# Designing a minibinder for the PhiRv1 phage protein

The target is the PhiRv1 phage protein from Mycobacteriaceae, and the sequence used here may be just one domain of it.

Target sequence: MSRAIKARGRLGNAARNSPDQVDDRRRDLIEAKAADYIEKVLAQRPPLTDEQRNRLAELLRPVRKGGA

Its site is mostly helical, with nonpolar side chains set among charged ones. The starting binder has 79 residues and meets this surface with four helices and their connecting loops.

Starting binder: DEIDELMEFLETDPEPTLEDLIKKMLRIMRRMGVSEKKTNRFKRRLREVVMKGEITPEVLTERFREFLEIVLEHYEENQ

Folding the sequences together gives this model.
Amino acid sequence: MSRAIKARGRLGNAARNSPDQVDDRRRDLIEAKAADYIEKVLAQRPPLTDEQRNRLAELLRPVRKGGA
Amino acid sequence: DEIDELMEFLETDPEPTLEDLIKKMLRIMRRMGVSEKKTNRFKRRLREVVMKGEITPEVLTERFREFLEIVLEHYEENQ
């Protein structure tokens, strides 16, 4: 059973039985879904090529200033 | 809201890629109005991982947690 399936079940239980925990269980679900997503990304892909790494690095270049 | 959009993206993307994940995270921070300072800190830390070329599930998951902390803190501040 995946992390996301377990976390979704806990969210559903909180919504029915513990509404004050719903926000925390949503966080848990998001983290679980991201972990599953990341595992899929890394399990299916070869190591990044230089071209792919350069493209990602450009996406992640810090913004110094928008107009000032 | 942007958090619901993130969950839908993570659940329904039929072809997971690192680029799509990064673009979504950056888009969410921009749409929520996360400060440039916090966004740049996140970008720098993730860029370091990408440039080293050693990308592991553990490292990426930790960087995602940093992203989530930033956006949830910002969301809470604007409630």
């Amino acid at each position: 059973m995946s992390r996301a399936i377990k976390a979704r079940g806990r969210l559903g239980n909180a919504a029915r039985n513990s509404p004050d925990q719903v926000d925390d269980r949503r966080r848990d679900l998001i983290e679980a879904k991201a972990a599953d997503y990341i595992e899929k990304v890394l399990a299916q892909r070869p190591p990044l090529t230089d071209e792919q790494r350069n493209r990602l690095a450009e996406l992640l270049r810090p913004v110094r200033k928008g107009g000032a | 809201d942007e958090i619901d959009e993130l969950m839908e993206f993570l659940e329904t993307d039929p072809e997971p890629t690192l680029e799509d994940l990064i673009k979504k995270m950056l888009r969410i921070m921009r749409r929520m109005g996360v400060s440039e300072k916090k966004t740049n800190r996140f970008k720098r830390r993730l860029r370091e991982v990408v440039m080293k070329g050693e990308i592991t599930p553990e490292v990426l998951t930790e960087r995602f947690r940093e992203f989530l902390e930033i956006v949830l803190e910002h969301y809470e501040e604007n409630q």

All structures and effects described here come from computation, with no experimental measurement. Each design is made from, and compared with, the best one so far, called the working design. Mutations are always in the binder.

## Around target Tyr37 and Leu42

Alanine in place of Leu10, threonine in place of Glu11 and tyrosine in place of Leu18 are together predicted to diminish binding sharply. In the starting binder, Leu10 rests against target Lys33, Ala34 and Tyr37, Glu11 forms salt bridges with target Arg8 and Lys33, and Leu18 meets target Leu56. The new complex cannot be modelled reliably, so lost packing, lost charge and added bulk all remain possible causes.

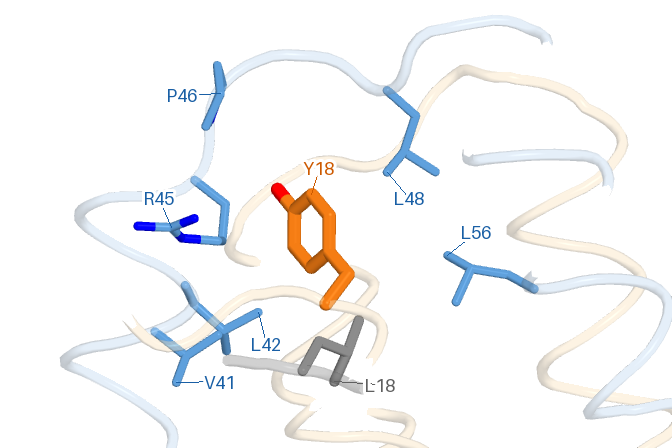
Tyrosine in place of Leu18 near target Leu42, Leu48 and Leu56, with the old side chain gray, the new one orange and target residues blue. Throughout, dashed lines are the polar contacts of just the one model drawn; the description keeps to bonds found in a majority of the models.

With proline in place of Ile55, predicted binding is essentially unchanged. Both residues lie against target Leu48, suggesting that either nonpolar shape suits this loop position. A few added contacts elsewhere bring no clear benefit, and the working design keeps isoleucine.

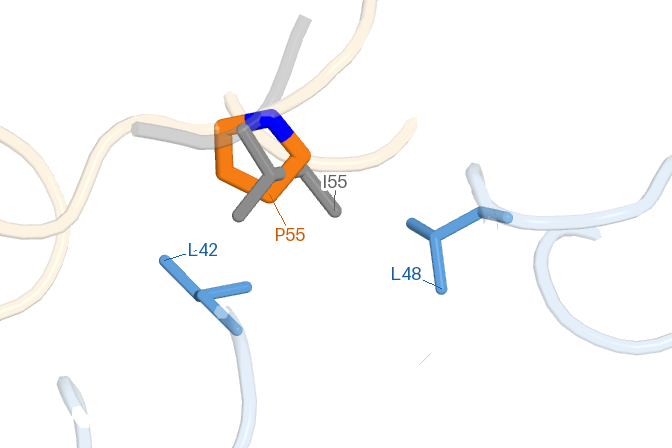
Proline in place of Ile55, with target Leu42 and Leu48.

A design with asparagine in place of Asp1, aspartate in place of Glu11 and lysine in place of Pro57 is predicted to boost binding. Residue 1 has little target contact either way. Asp11 keeps the salt bridge to target Lys33 but not the one to Arg8. On helix 4, Lys57 trades proline's contact with target Leu42 for a salt bridge to Glu39, despite the nearby positive charge of target Arg3. That pairing may explain the gain, though it is not tested alone. All three mutations enter the working design.

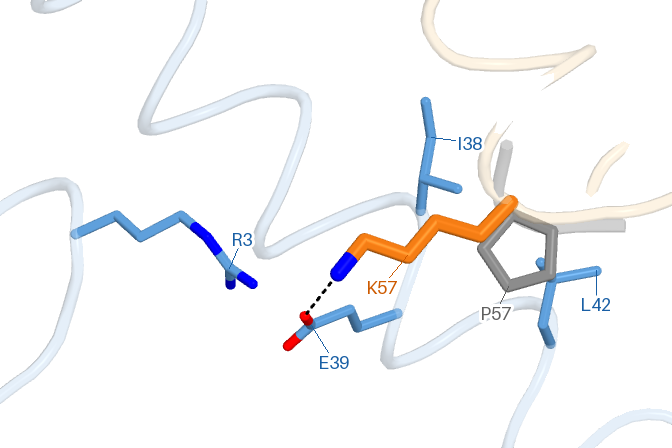
Lysine in place of Pro57, with target Arg3, Ile38, Glu39 and Leu42.

Combining leucine in place of Phe9, isoleucine in place of Leu21 and isoleucine in place of Leu60 is predicted to diminish binding greatly. Binder Phe9 and Leu21 normally press on target Tyr37, while binder Leu60 covers target Ile38 and Leu42. No dependable bound structure emerges. All three replacements are hydrophobic, so shape probably matters somewhere in this group.

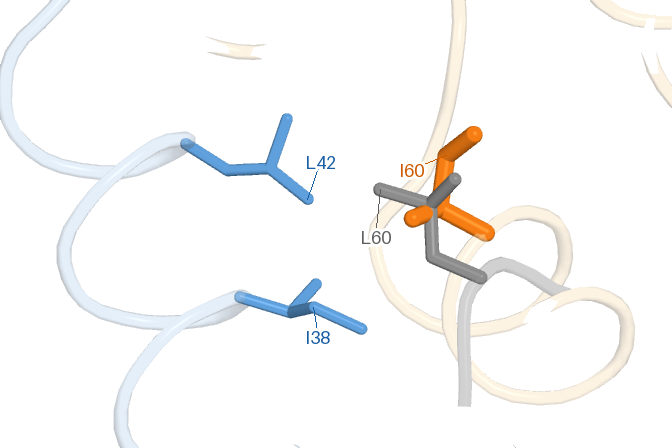
Isoleucine in place of binder Leu60, with target Ile38 and Leu42.

## Binder helices 1 to 3 and the first loop

Tyrosine in place of Leu10, on its own, is predicted to diminish binding severely. The model no longer settles on a trustworthy complex. Leucine fits against target Lys33, Ala34 and Tyr37, and a larger, rigid ring with a polar tip plausibly cannot sit in the same space.

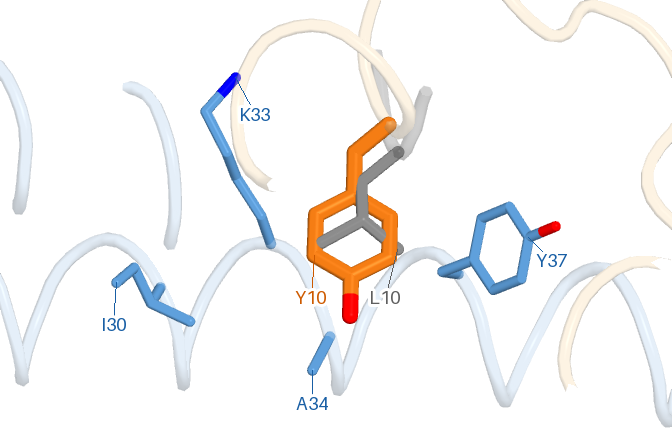
Tyrosine in place of Leu10, with target Ile30, Lys33, Ala34 and Tyr37.

Aspartate in place of Met7, phenylalanine in place of Thr17 and glutamate in place of Gly53 also diminish predicted binding by a wide margin. Asp7 forms a salt bridge with target Lys33 but gives up methionine's packing on Ile30. Residue 17 loses its backbone hydrogen bond to target Tyr37, and binder Asp13 loses its hydrogen bond to the same residue. Residue 53 only grazes target Arg53, before and after. The new charge pairing apparently cannot offset these losses.

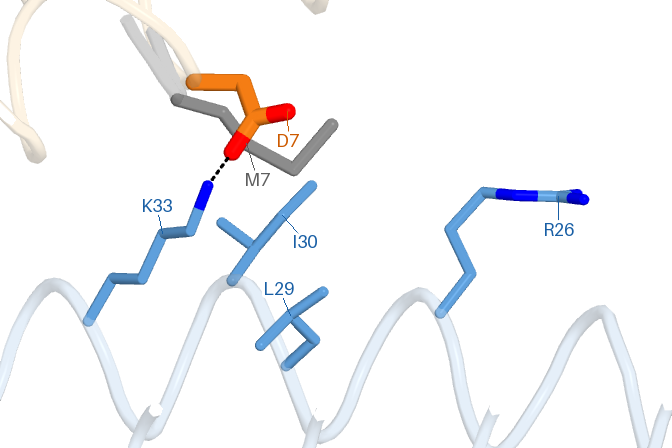
Aspartate in place of Met7, with target Arg26, Leu29, Ile30 and Lys33.

Arginine in place of Lys43 leaves predicted binding about level and is not kept. Each lies against target Leu60 from helix 3, so the hydrocarbon stem they share probably matters more than the charged tip.

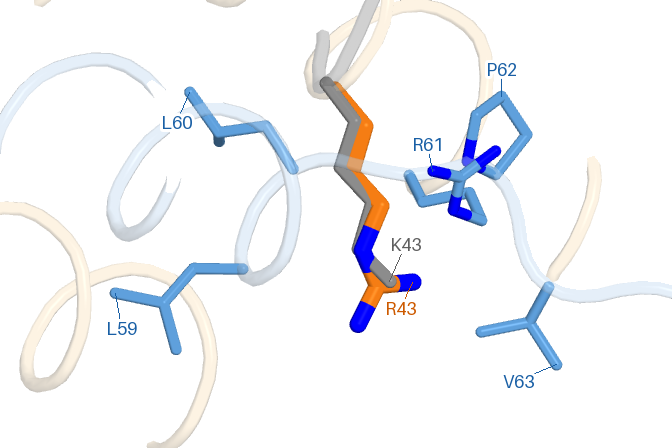
Arginine in place of Lys43, with target Leu59 through Val63.

Putting isoleucine in place of Pro16 is predicted to diminish binding steeply. Proline touches target Tyr37 and Lys40, whereas isoleucine retains only Tyr37, and nearby binder Asp13 loses both its packing and its hydrogen bond there. Proline's rigid backbone probably holds this loop in shape around the tyrosine.

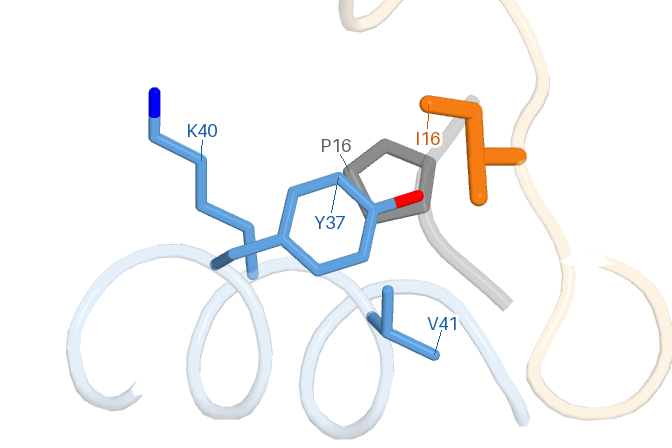
Isoleucine in place of Pro16, with target Tyr37, Lys40 and Val41.

For aspartate in place of Glu19, valine in place of Glu36 and lysine in place of Leu60, the prediction is greatly diminished binding. The working design pairs Glu19 with target Arg55 and rests Glu36 on target Val63, but the mutant's placement is too uncertain to compare contacts. A charge facing nonpolar target Ile38 and Leu42 makes Lys60 a reasonable suspect, although the other mutations may contribute.

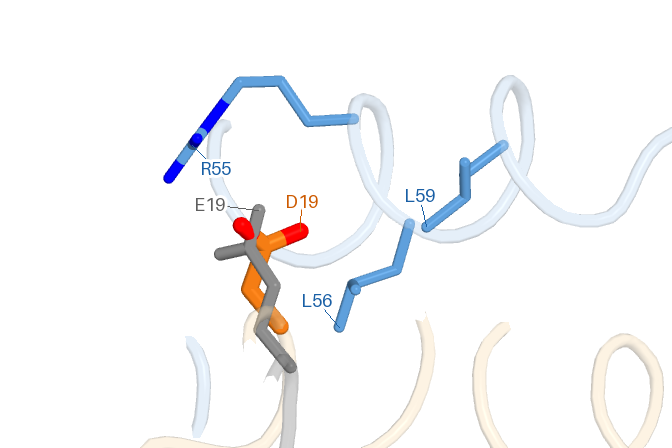
Aspartate in place of Glu19, with target Arg55, Leu56 and Leu59.

## Along the target helix from Ile30 to Lys40

Histidine in place of Phe9 is predicted to diminish binding. It makes a hydrogen bond to target Tyr37 but loses phenylalanine's packing there. The position appears to favor a nonpolar ring over a polar partner.

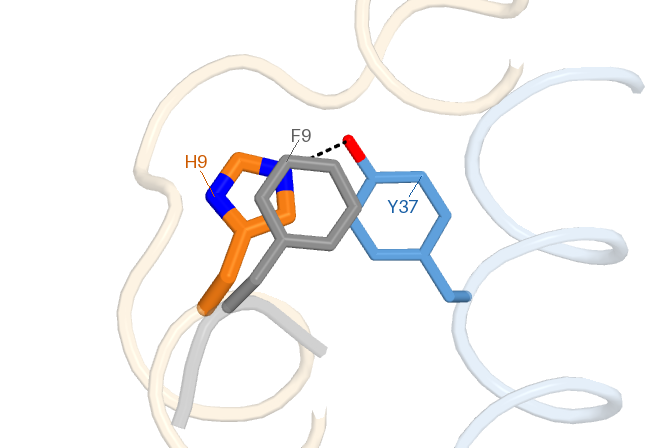
Histidine in place of Phe9, with target Tyr37.

Glutamate in place of Thr61 is predicted to boost binding. Threonine only brushes target Ile38, while the longer glutamate lies against target Ala35 and forms a salt bridge with Arg3. Its negative charge may also ease the repulsion between that arginine and binder Lys57, a turn away on helix 4. Glu61 joins the working design.

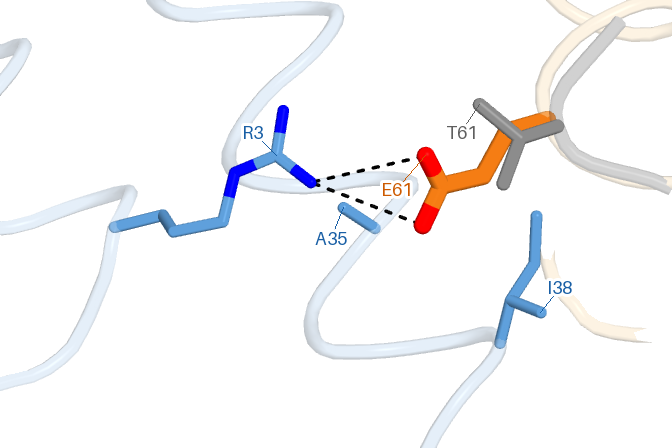
Glutamate in place of Thr61, with target Arg3, Ala35 and Ile38.

With tyrosine in place of Phe9, binding is predicted to diminish. The ring still sits on target Tyr37 and adds a hydrogen bond to it, but the backbone hydrogen bond from binder Thr17 to Tyr37 disappears. As with histidine, a polar group here seems to cost more than it returns.

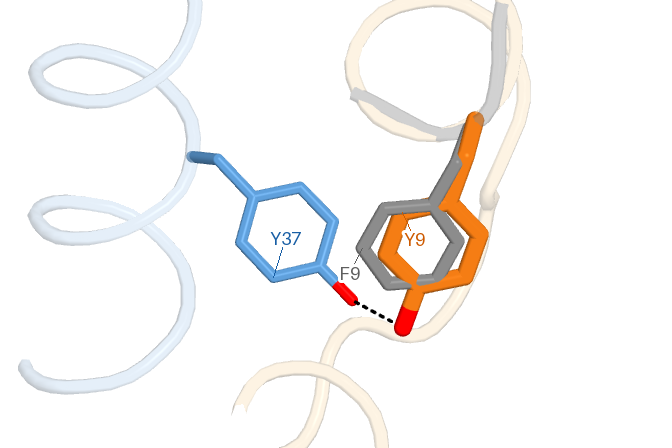
Tyrosine in place of Phe9, with target Tyr37.

Glutamine in place of Leu10, threonine in place of Asp13 and methionine in place of Leu60 jointly diminish predicted binding. Gln10 keeps target Lys33 but loses Ala34 and Tyr37, Thr13 lets go of Tyr37, and Met60 reaches target Ile38 without Leu42. Binder Asp11's salt bridge and Thr17's backbone hydrogen bond also vanish. With losses at every mutated position, none can be singled out.

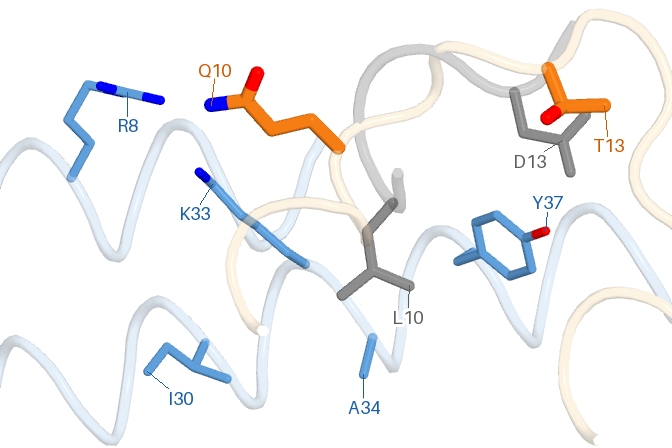
Glutamine in place of Leu10 and threonine in place of Asp13, with target Arg8, Ile30, Lys33, Ala34 and Tyr37.

A design carrying leucine in place of Met7, lysine in place of Glu8 and glycine in place of Pro16 is predicted to diminish binding as well. Leu7 preserves contact with target Ile30 and Lys33 and adds Leu29, while residue 8 has no lasting target contact in either form. Gly16 exchanges packing on target Tyr37 and Lys40 for a backbone hydrogen bond to Gln44. Given the isoleucine result, losing proline is the likeliest cause.

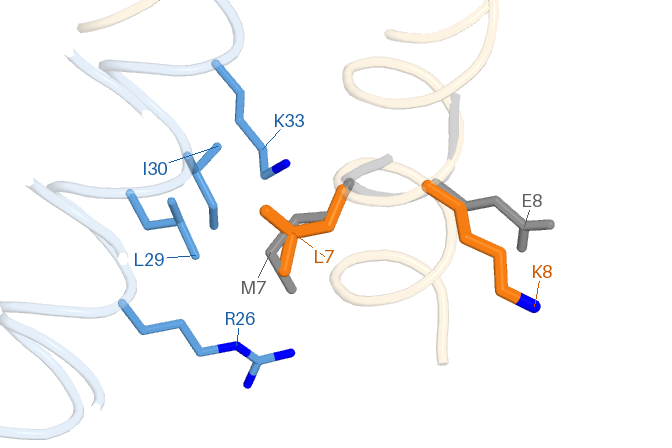
Leucine in place of Met7 and lysine in place of Glu8, with target Arg26, Leu29, Ile30 and Lys33.

## Binder helices 3 and 4

Isoleucine in place of Arg44, valine in place of Leu60 and arginine in place of Phe64 are predicted to diminish binding heavily. No convincing complex is found. Binder Arg44 is only marginally in contact, but Phe64 covers target Ile30 and Ala34, and binder Leu60 covers Ile38 and Leu42. Charging one of these nonpolar residues and shortening the other probably undermines helix 4's hold.

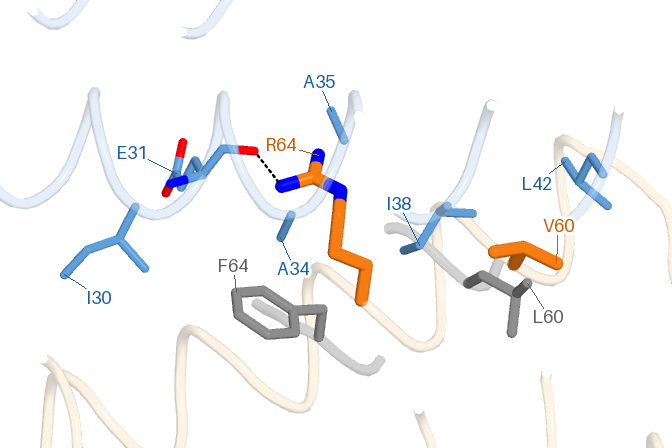
Arginine in place of Phe64 and valine in place of binder Leu60, with target Ile30, Ala34, Ile38 and Leu42.

Aspartate in place of Glu36 makes no appreciable difference to predicted binding and is not adopted. The shorter side chain scarcely reaches target Val63, while binder Lys43 gains a hydrogen bond to the backbone of target Arg61. Either the changes offset each other or glutamate's contact is worth little.

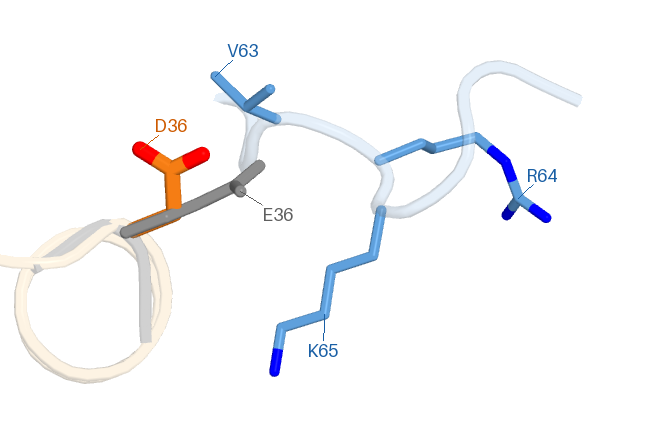
Aspartate in place of Glu36, with target Val63, Arg64 and Lys65.

Together, methionine in place of Glu36, phenylalanine in place of Leu46 and aspartate in place of Glu69 are predicted to boost binding. Met36 offers target Val63 a nonpolar partner, and Phe46 meets target Leu60 with a broader surface than leucine. Asp69 turns a glancing contact with target Arg27 into a salt bridge, although binder Arg65 loses its bridge to target Glu31. Any of the three could supply the gain, and all enter the working design.

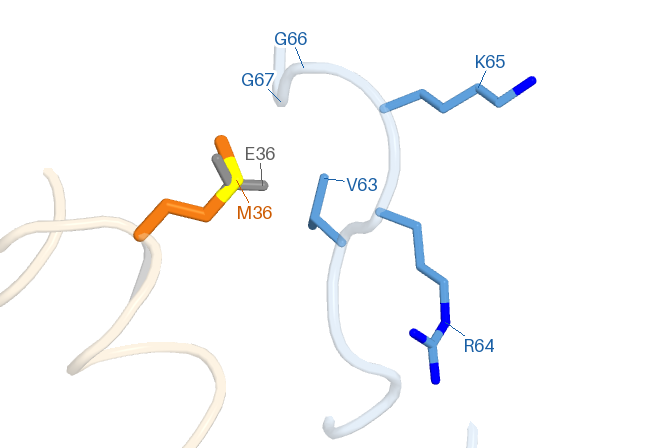
Methionine in place of Glu36, with target Val63 through Gly67.

Asparagine in place of Asp13, asparagine in place of Arg47 and serine in place of Glu61 are predicted to diminish binding. Asn13 still touches target Tyr37, but without the hydrogen bond. Asn47 keeps target Leu60 while losing packing on Ala57 and Arg61 and the hydrogen bond to Ala57's backbone. Ser61 forfeits the salt bridge to target Arg3. These losses seem to outweigh any relief from removing a positive charge beside target Arg61.

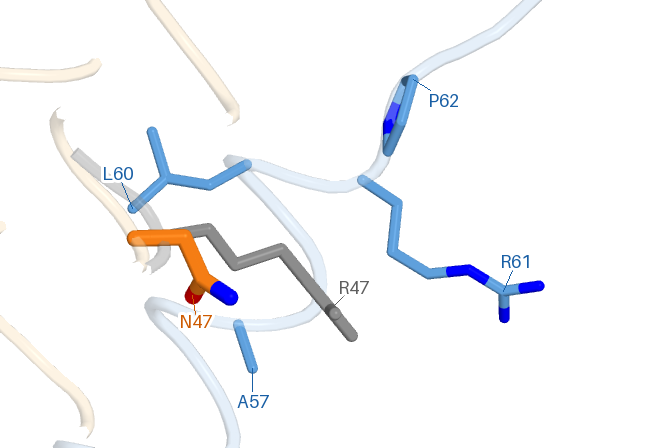
Asparagine in place of Arg47, with target Ala57, Leu60, Arg61 and Pro62.

## What the target wants from a binder

The best design overall carries Asn1, Asp11, Met36, Phe46, Lys57, Glu61 and Asp69. Together these mutations are predicted to boost binding greatly over the start, and the interface is modelled with confidence.

Final binder: NEIDELMEFLDTDPEPTLEDLIKKMLRIMRRMGVSMKKTNRFKRRFREVVMKGEITKEVLEERFREFLDIVLEHYEENQ

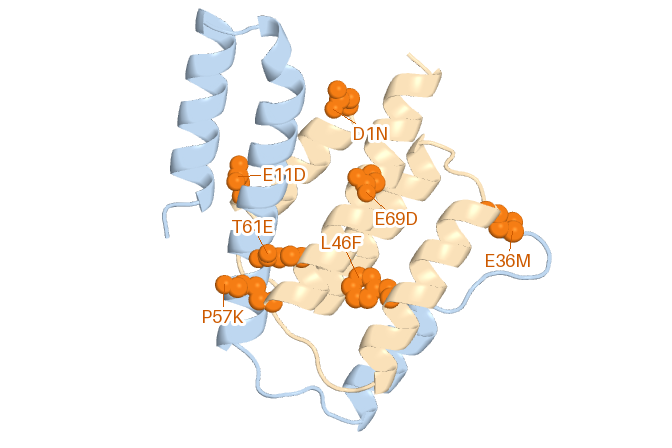
The whole final complex, with the target pale blue, the binder pale orange and side chains that differ from the start as orange spheres.

The predictions favor a closely fitted surround for target Tyr37: a nonpolar ring at binder position 9, leucine at 10 and proline at 16, with hydrogen bonds from Asp13 and the Thr17 backbone. They also favor keeping binder Met7, Leu60 and Phe64 over target Ile30, Ala34, Ile38 and Leu42, though these positions are only tested in combinations. On the target's C-terminal side, the preferred design puts Phe46 and Arg47 against target Leu60 and Met36 against target Val63.

Around these nonpolar contacts, the models favor complementary charges. Binder Glu61 facing target Arg3 has the clearest support, while Lys57 facing target Glu39 and Asp69 facing target Arg27 each belong to an improved combination. Binder positions 36, 43 and 55 tolerate the modest single swaps tried.

The predictions argue against polar rings at binder position 9, a bulky ring at 10, removing proline at 16, and charges on the nonpolar face. Above all, they discourage gaining a hydrogen bond or salt bridge at the expense of the fit around target Tyr37.